The target is a bacterial HEAT repeat-containing protein.

Target sequence: MQIVQQLVERSKKTEHGFKDLEAAAVEVHDQVSAVEAKKLALTLLQTDLPQARCIGVFILGMMAALDEDALQALRERASQDRDWRVQEIIAKAFDRYCSDTGYEAALPVIRAWLADPSANVRRAVTEGLRIWTGRPYFKDHPEVAVALLSQFKNDDSGYLRKSVGNALRVSVVI

Starting nanobody, numbered sequentially along its chain: QVQLVESGGGLVQAEGSLRLSCLVSGDIFSTSLLGWYRQAPGKQREFVARIIPSGNTDYADSVRGRFTISKDNSKKTLYLQMGSLQPEDTAVYYCRLRTKGDYWGQGTQVTVSS

Structure prediction before any mutation:
Amino acid sequence: MQIVQQLVERSKKTEHGFKDLEAAAVEVHDQVSAVEAKKLALTLLQTDLPQARCIGVFILGMMAALDEDALQALRERASQDRDWRVQEIIAKAFDRYCSDTGYEAALPVIRAWLADPSANVRRAVTEGLRIWTGRPYFKDHPEVAVALLSQFKNDDSGYLRKSVGNALRVSVVI
Amino acid sequence: QVQLVESGGGLVQAEGSLRLSCLVSGDIFSTSLLGWYRQAPGKQREFVARIIPSGNTDYADSVRGRFTISKDNSKKTLYLQMGSLQPEDTAVYYCRLRTKGDYWGQGTQVTVSS
Repeated sequence: MQIVQQLVERSKKTEHGFKDLEAAAVEVHDQVSAVEAKKLALTLLQTDLPQARCIGVFILGMMAALDEDALQALRERASQDRDWRVQEIIAKAFDRYCSDTGYEAALPVIRAWLADPSANVRRAVTEGLRIWTGRPYFKDHPEVAVALLSQFKNDDSGYLRKSVGNALRVSVVI
Repeated sequence: QVQLVESGGGLVQAEGSLRLSCLVSGDIFSTSLLGWYRQAPGKQREFVARIIPSGNTDYADSVRGRFTISKDNSKKTLYLQMGSLQPEDTAVYYCRLRTKGDYWGQGTQVTVSS
């Protein structure tokens, strides 16, 4: 029985939404070699079912800090996939990349994605930033979060600005 | 060529402690995902703990609070400090190094007697 077909069928039965999809990806990460896990993820990205594509995105997110091809696949998928579920998981996968790399060390890639011509790529980062204001690095370096957001002039989302502003009021004067 | 050599396994009484070591040959130690897995007889190999290049750690729920993963980049050695050992921790323990590739050690036996 093909592992791809098993994962596609499993993705149809998610009672707990994204958590069930992430659990499937963790199993692949733990049981399957890195080479085969990457092939599997790329195959899942070709499937018609958004939930199966989400499993592929989760797998790539767990690999991206160690494999630049996996990071590039996330960027290409972010620019192309229009399903809201897949876009949400791309933001989570990018956050996983940043956490695994270390947020300071990830800053060049964060800046590159924020400068990407695709609004969907930029949005994947800005959705991650809502979570990052709670991360120790950004609590200790609120000026970095402000600098990143100030360069995102085309985003009309007041929610992201409020989220950063709230974190900055706790840590610094703004 | 990357080689992983585990040591420190053995027989220990319940509630005892052991420290496993995994010596890694090669320059990729500090930039790799490093982890411990275990396989009990007749069971699938399972995740125990991992440490990423940035230093963040992750643990299986069954060992959280009892086991501590750490590394020494200068010695290219991965460690697993195992405390409060129970008979269900009996397994062959493998270290794993992951980059774009995937490398496993030969394993070291840990046996916890009741």

All structures and outcomes here come from a structure prediction model rather than from measurement, and real binding may differ.

The first variant carried T99P in CDR3, where the nanobody's Thr99 only grazed target Ala34 and Leu66. The modelled interaction got much weaker than in the starting design, which served as the reference. The model could not place the variant reliably on the target. Proline restricts the backbone and removes an amide hydrogen, so it probably distorted the loop.

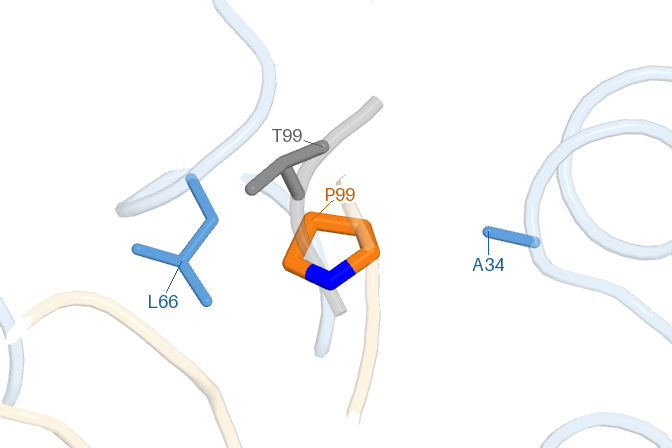
T99P beside target Ala34 and Leu66, with the old side chain in gray, the new one in orange and target residues in blue. Only one of the repeated predictions is pictured each time, with dashes for its possible hydrogen bonds; the discussion ignores those that don't recur across predictions.

One position along, K100F replaced a CDR3 lysine that lay against target Asp67. This was predicted to be highly deleterious, and no dependable binding mode emerged. A rigid aromatic ring may have been hard to accommodate beside the acidic side chain.

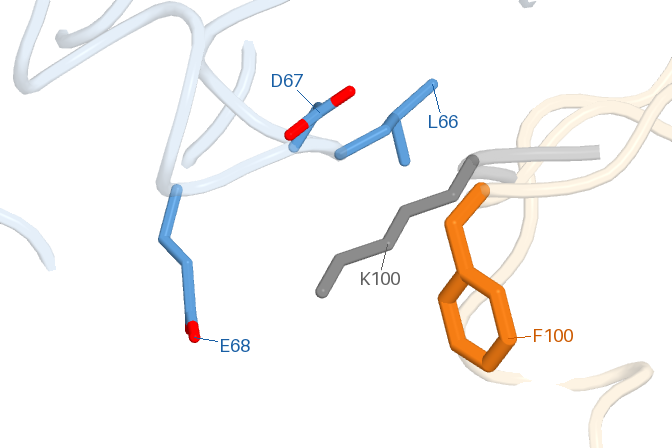
K100F laid onto the reference pose, near target Leu66, Asp67 and Glu68.

S54W/R98L altered two loops. In CDR2, Ser54 hydrogen-bonded to the backbone of target Asp100. In CDR3, Arg98 bonded to both the backbone and side chain of target His29 and rested against that residue and Ala34. The variant was expected to be a far weaker binder, and its position on the target was uncertain. Both substitutions put hydrophobic groups at hydrogen-bonding sites, so either could have been responsible.

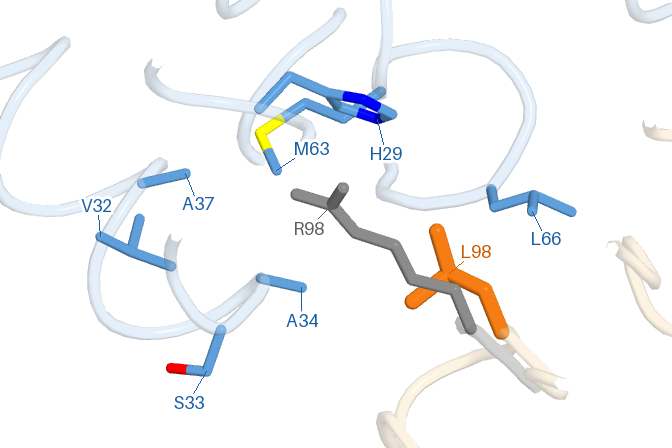
R98L among target residues including His29, Ala34 and Leu66.

R98I changed only the arginine that held target His29 and Ala34. The modelled interface deteriorated sharply. Ile98 made only glancing contact with target His29, Ala34 and Leu66, and the nanobody's Lys100 came away from target Asp67. A short, branched hydrocarbon apparently could not replace arginine's reach and hydrogen-bond donors.

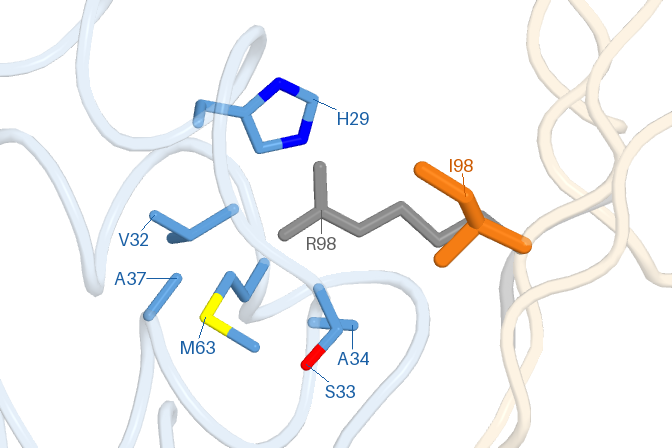
R98I with nearby target residues, including His29, Val32 and Ala34.

L33E/D102N replaced Leu33 in CDR1, which touched target Leu66, and Asp102 in CDR3, which touched target Ser33. The pair was predicted to be very damaging. Glu33 lay against target His29 and hydrogen-bonded to it, while Asn102 stayed on target Ser33. Elsewhere in the nanobody, Arg96 gained contact with target Asp30 and Arg98 bonded to the backbone of target Val32, but Arg45 lost its backbone hydrogen bond to target Gln31 and Lys100 left target Asp67. These mixed changes did not show which substitution was costly.

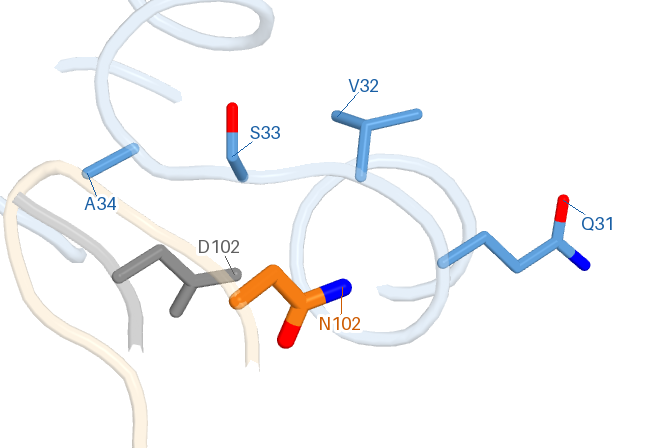
D102N beside target Gln31, Val32, Ser33 and Ala34.

With K100H, histidine took the place of the lysine resting on target Asp67. The modelled interaction became far weaker, with no convincing placement of the nanobody. As with phenylalanine, a ring close to the backbone may have fitted this spot poorly.

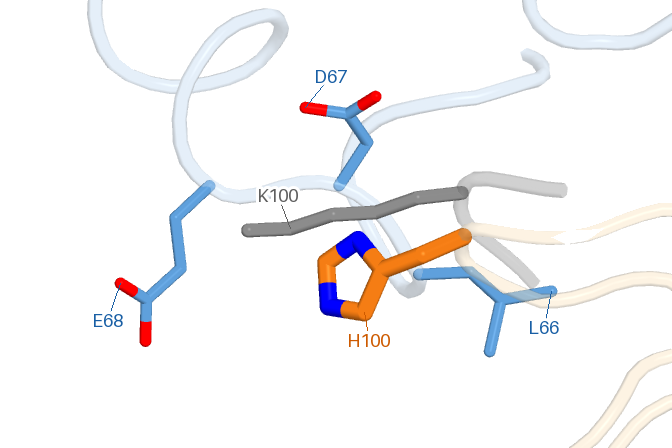
K100H near target Leu66, Asp67 and Glu68.

S54N/R98S put other polar residues in place of the serine bonded to the backbone of target Asp100 and the arginine bonded to target His29. A much weaker binder was expected, and the complex could not be modelled with confidence. Given R98I, losing the arginine was a plausible cause, although the effect of Asn54 was not isolated.

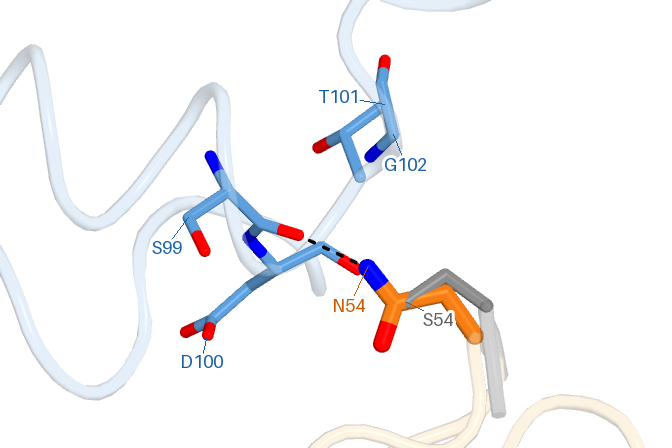
S54N beside target Ser99, Asp100, Thr101 and Gly102.

N56F/R96G involved two nanobody side chains that hydrogen-bonded to the target's main chain: Asn56 in CDR2 at target Ser99, and Arg96 in CDR3 at target His29 and Val32. The combination was predicted to be strongly deleterious and gave no trustworthy pose. Neither replacement can make those side-chain bonds, and glycine may also have loosened CDR3, but their effects could not be separated.

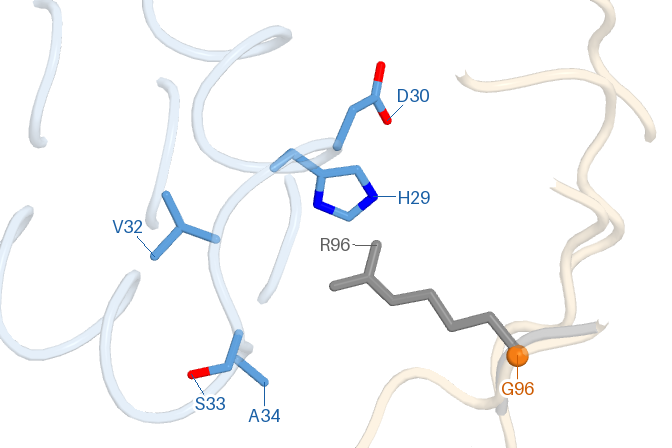
R96G superimposed on the reference pose, near target His29, Asp30 and Val32.

S32L enlarged a CDR1 serine that only brushed target Leu66. The modelled interface deteriorated severely, leaving the nanobody's placement unresolved. So slight a contact did not explain the loss, though leucine might have crowded its own loop.

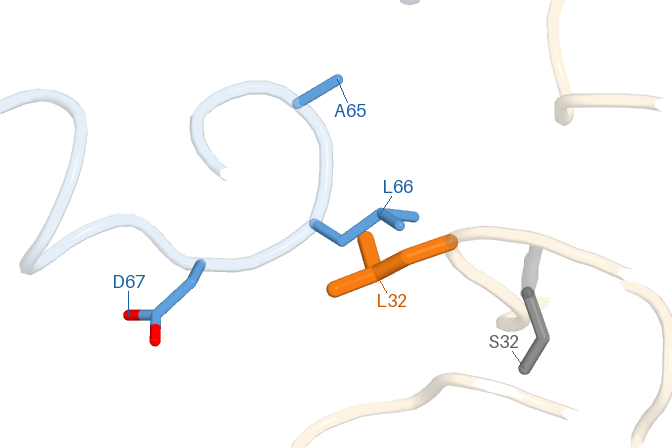
S32L overlaid on the reference pose, beside target Ala65, Leu66 and Asp67.

R50N/N56Q fell within CDR2, where Arg50 formed a salt bridge with target Asp30 and Asn56 bonded to the backbone of target Ser99. This variant was expected to be a much weaker binder, and the model settled on no reliable arrangement. Asparagine cannot supply the bridge's positive charge, and the longer glutamine may have misplaced its amide. Either or both could have mattered.

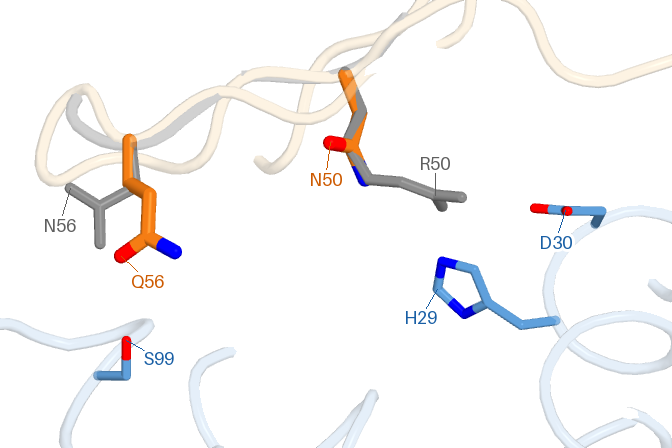
R50N/N56Q laid onto the reference pose, with target His29, Asp30 and Ser99.

D102P substituted the CDR3 aspartate lying against target Ser33. It was predicted to be severely damaging, and no new contacts could be assigned with confidence. Proline both removed the negative charge and constrained the backbone, and either might have unsettled the loop.

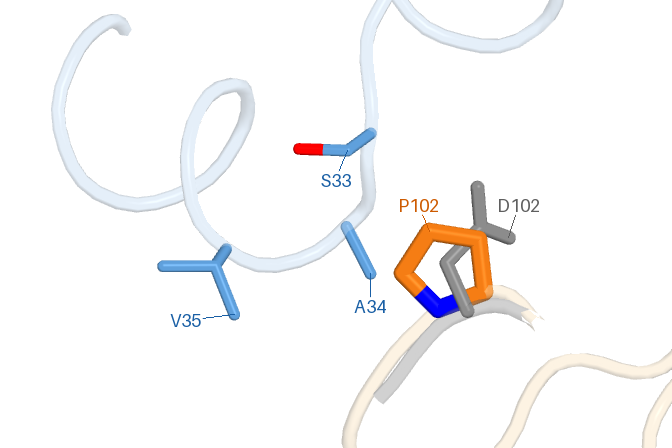
D102P superimposed on the reference pose, beside target Ser33, Ala34 and Val35.

Next came L33E alone, at the CDR1 leucine that touched target Leu66. The modelled interaction got stronger, and this variant became the reference. Glu33 hydrogen-bonded to target His29, and the nanobody's Asp102 gained contact with target Ala34. A carboxylate can accept a hydrogen bond from histidine, which seemed to be worth more here than leucine's hydrophobic contact. The result also pointed to D102N as the liability in the earlier pair.

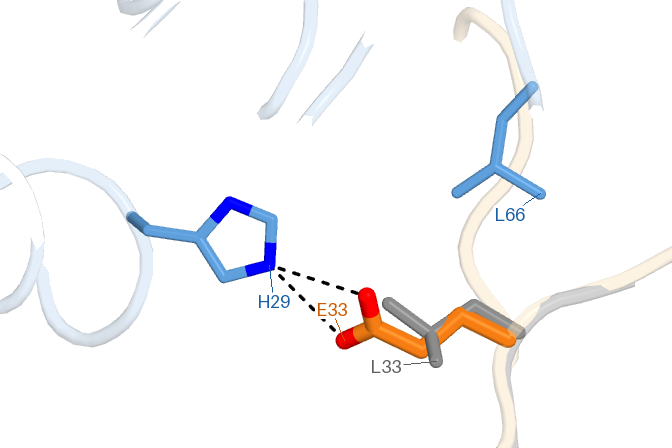
L33E with target His29 and Leu66.

E33L/D102N exchanged the glutamate bonded to target His29 along with Asp102, which now lay against target Ser33 and Ala34 and bonded to the latter's backbone. Relative to the new reference, the modelled interface deteriorated greatly, and no well-defined complex was obtained. This sequence amounted to the starting design with D102N alone, so the loss of a reliable pose again implicated Asn102. Target Ala34 sits at the start of a helix, where exposed backbone amides probably favor a carboxylate over a neutral amide.

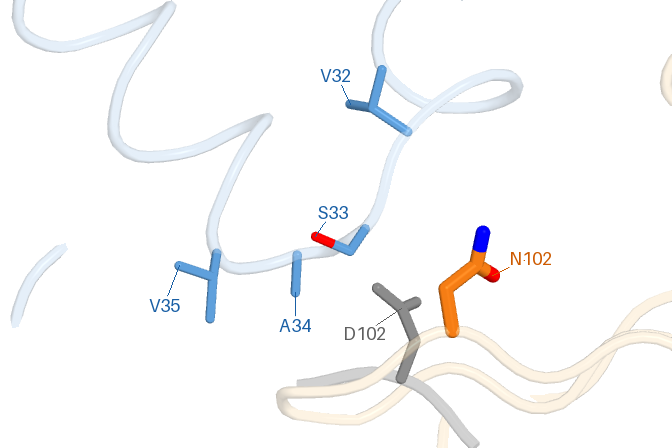
D102N next to target Val32, Ser33, Ala34 and Val35.

T31R/I52A changed Thr31 in CDR1, in marginal contact with target Leu66, and Ile52 in CDR2, which rested on target Asp100. Together they were predicted to be beneficial, and both were carried forward with Glu33 as the new reference. Arg31 still scarcely reached target Leu66, Ala52 kept the contact with target Asp100, and Glu33 now also packed against target His29. A smaller side chain may have let CDR2 settle beside the aspartate, or arginine may have complemented the generally acidic surface, but neither substitution was tested alone.

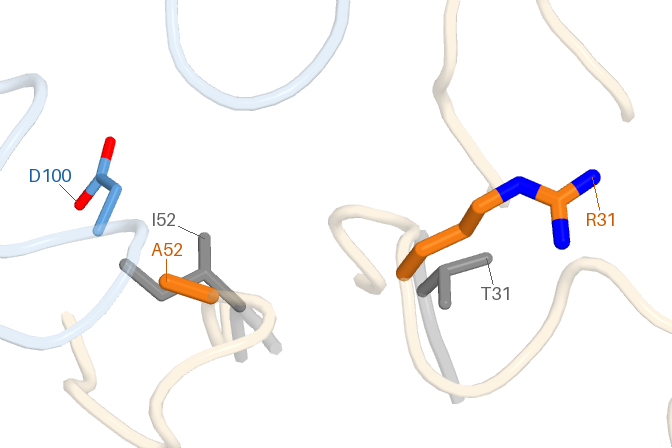
T31R/I52A, shown with target Asp100.

T99S removed a methyl group from the CDR3 threonine that skimmed target Ala34 and Leu66. It was predicted to be neutral, so the reference stood. The serine made the same faint contacts, suggesting that the methyl mattered little and that proline's earlier cost lay in the backbone.

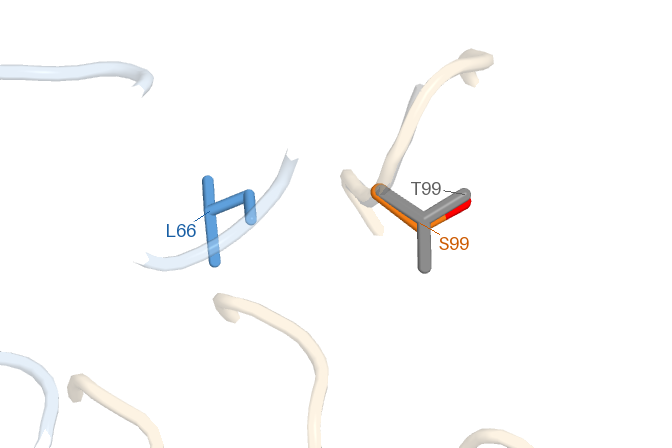
T99S near target Leu66.

K100A shortened the lysine lying on target Asp67. The substitution was predicted to be tolerated, but brought no clear gain and was not kept. Ala100 still touched the aspartate, so the positive charge appeared dispensable. That fitted a shape problem for phenylalanine and histidine, although they were tested in the starting design.

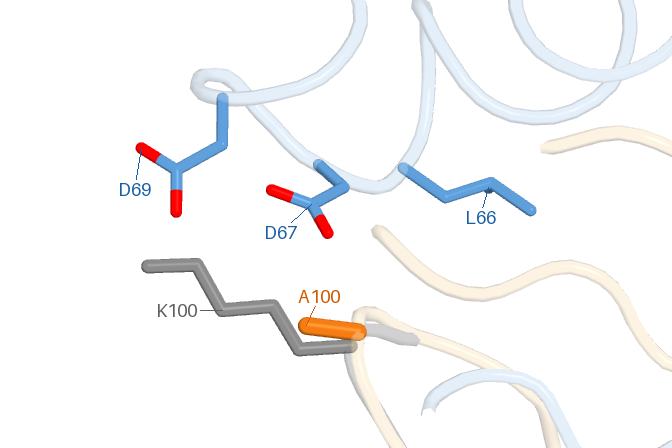
K100A beside target Leu66, Asp67 and Asp69.

T99S/K100A combined the substitutions at the threonine near target Ala34 and Leu66 and the lysine on target Asp67. The modelled interaction stayed about as strong, and the reference was retained. The nanobody's Ser99 remained peripheral, while Ala100 kept its contact with target Asp67 and added a main-chain hydrogen bond to the backbone of target Leu66. That extra bond apparently offered no net advantage.

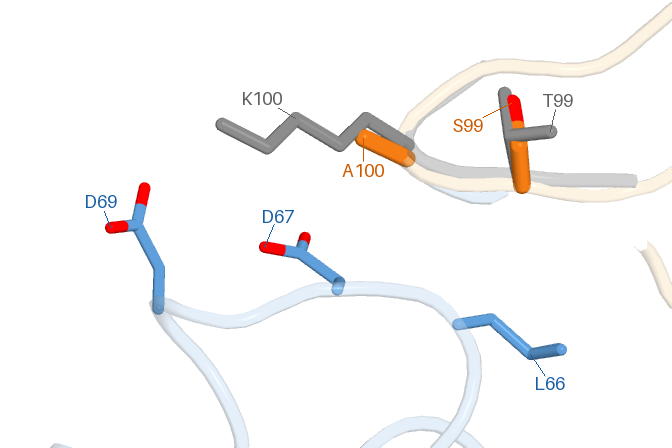
T99S/K100A with target Leu66, Asp67 and Asp69.

The best design overall therefore carried T31R/L33E/I52A. Its interface was modelled with confidence, and it was expected to be a far stronger binder than the starting nanobody.

Final sequence: QVQLVESGGGLVQAEGSLRLSCLVSGDIFSRSELGWYRQAPGKQREFVARIAPSGNTDYADSVRGRFTISKDNSKKTLYLQMGSLQPEDTAVYYCRLRTKGDYWGQGTQVTVSS

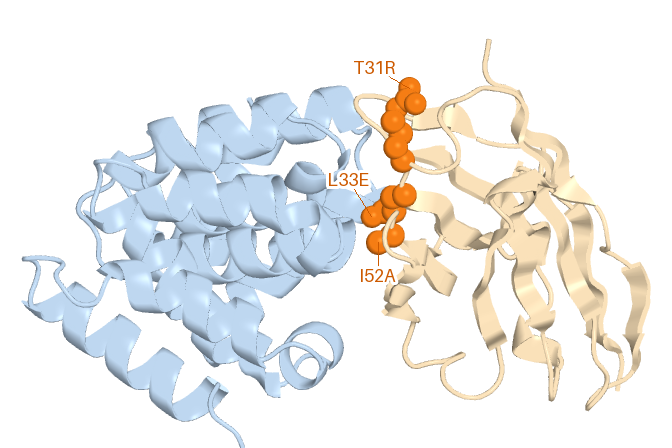
The whole final complex, with the target in pale blue, the nanobody in pale orange and the side chains of T31R/L33E/I52A as orange spheres.

Taken together, the predictions favored a binder that surrounded target His29 and Asp30 with polar partners. On the nanobody, Glu33 and Arg98 hydrogen-bonded to the histidine, and Arg96 held the backbone of target His29 and Val32. Target Asp30 received a salt bridge from Arg50, a hydrogen bond from framework Tyr37 and packing from framework Phe47. Single substitutions gave the clearest support for glutamate at binder position 33, arginine at 98 and aspartate at 102, the last facing the backbone of target Ala34. Arg50 and Arg96 were changed only in pairs, and the framework residues were never varied.

In CDR2, the favored design used compact side chains: Ala52 against target Asp100, Pro53 against target Leu66, and Ser54 and Asn56 hydrogen-bonding to the target backbone around Ser99 and Asp100. The predicted benefit of Ala52 could not be separated from that of Arg31. Binder positions 99 and 100 accepted serine and alanine, respectively. The predictions argued against proline at 99 or 102, aromatic rings at 100, leucine at 32, neutralizing Asp102 and trading Arg98 for a shorter, uncharged side chain.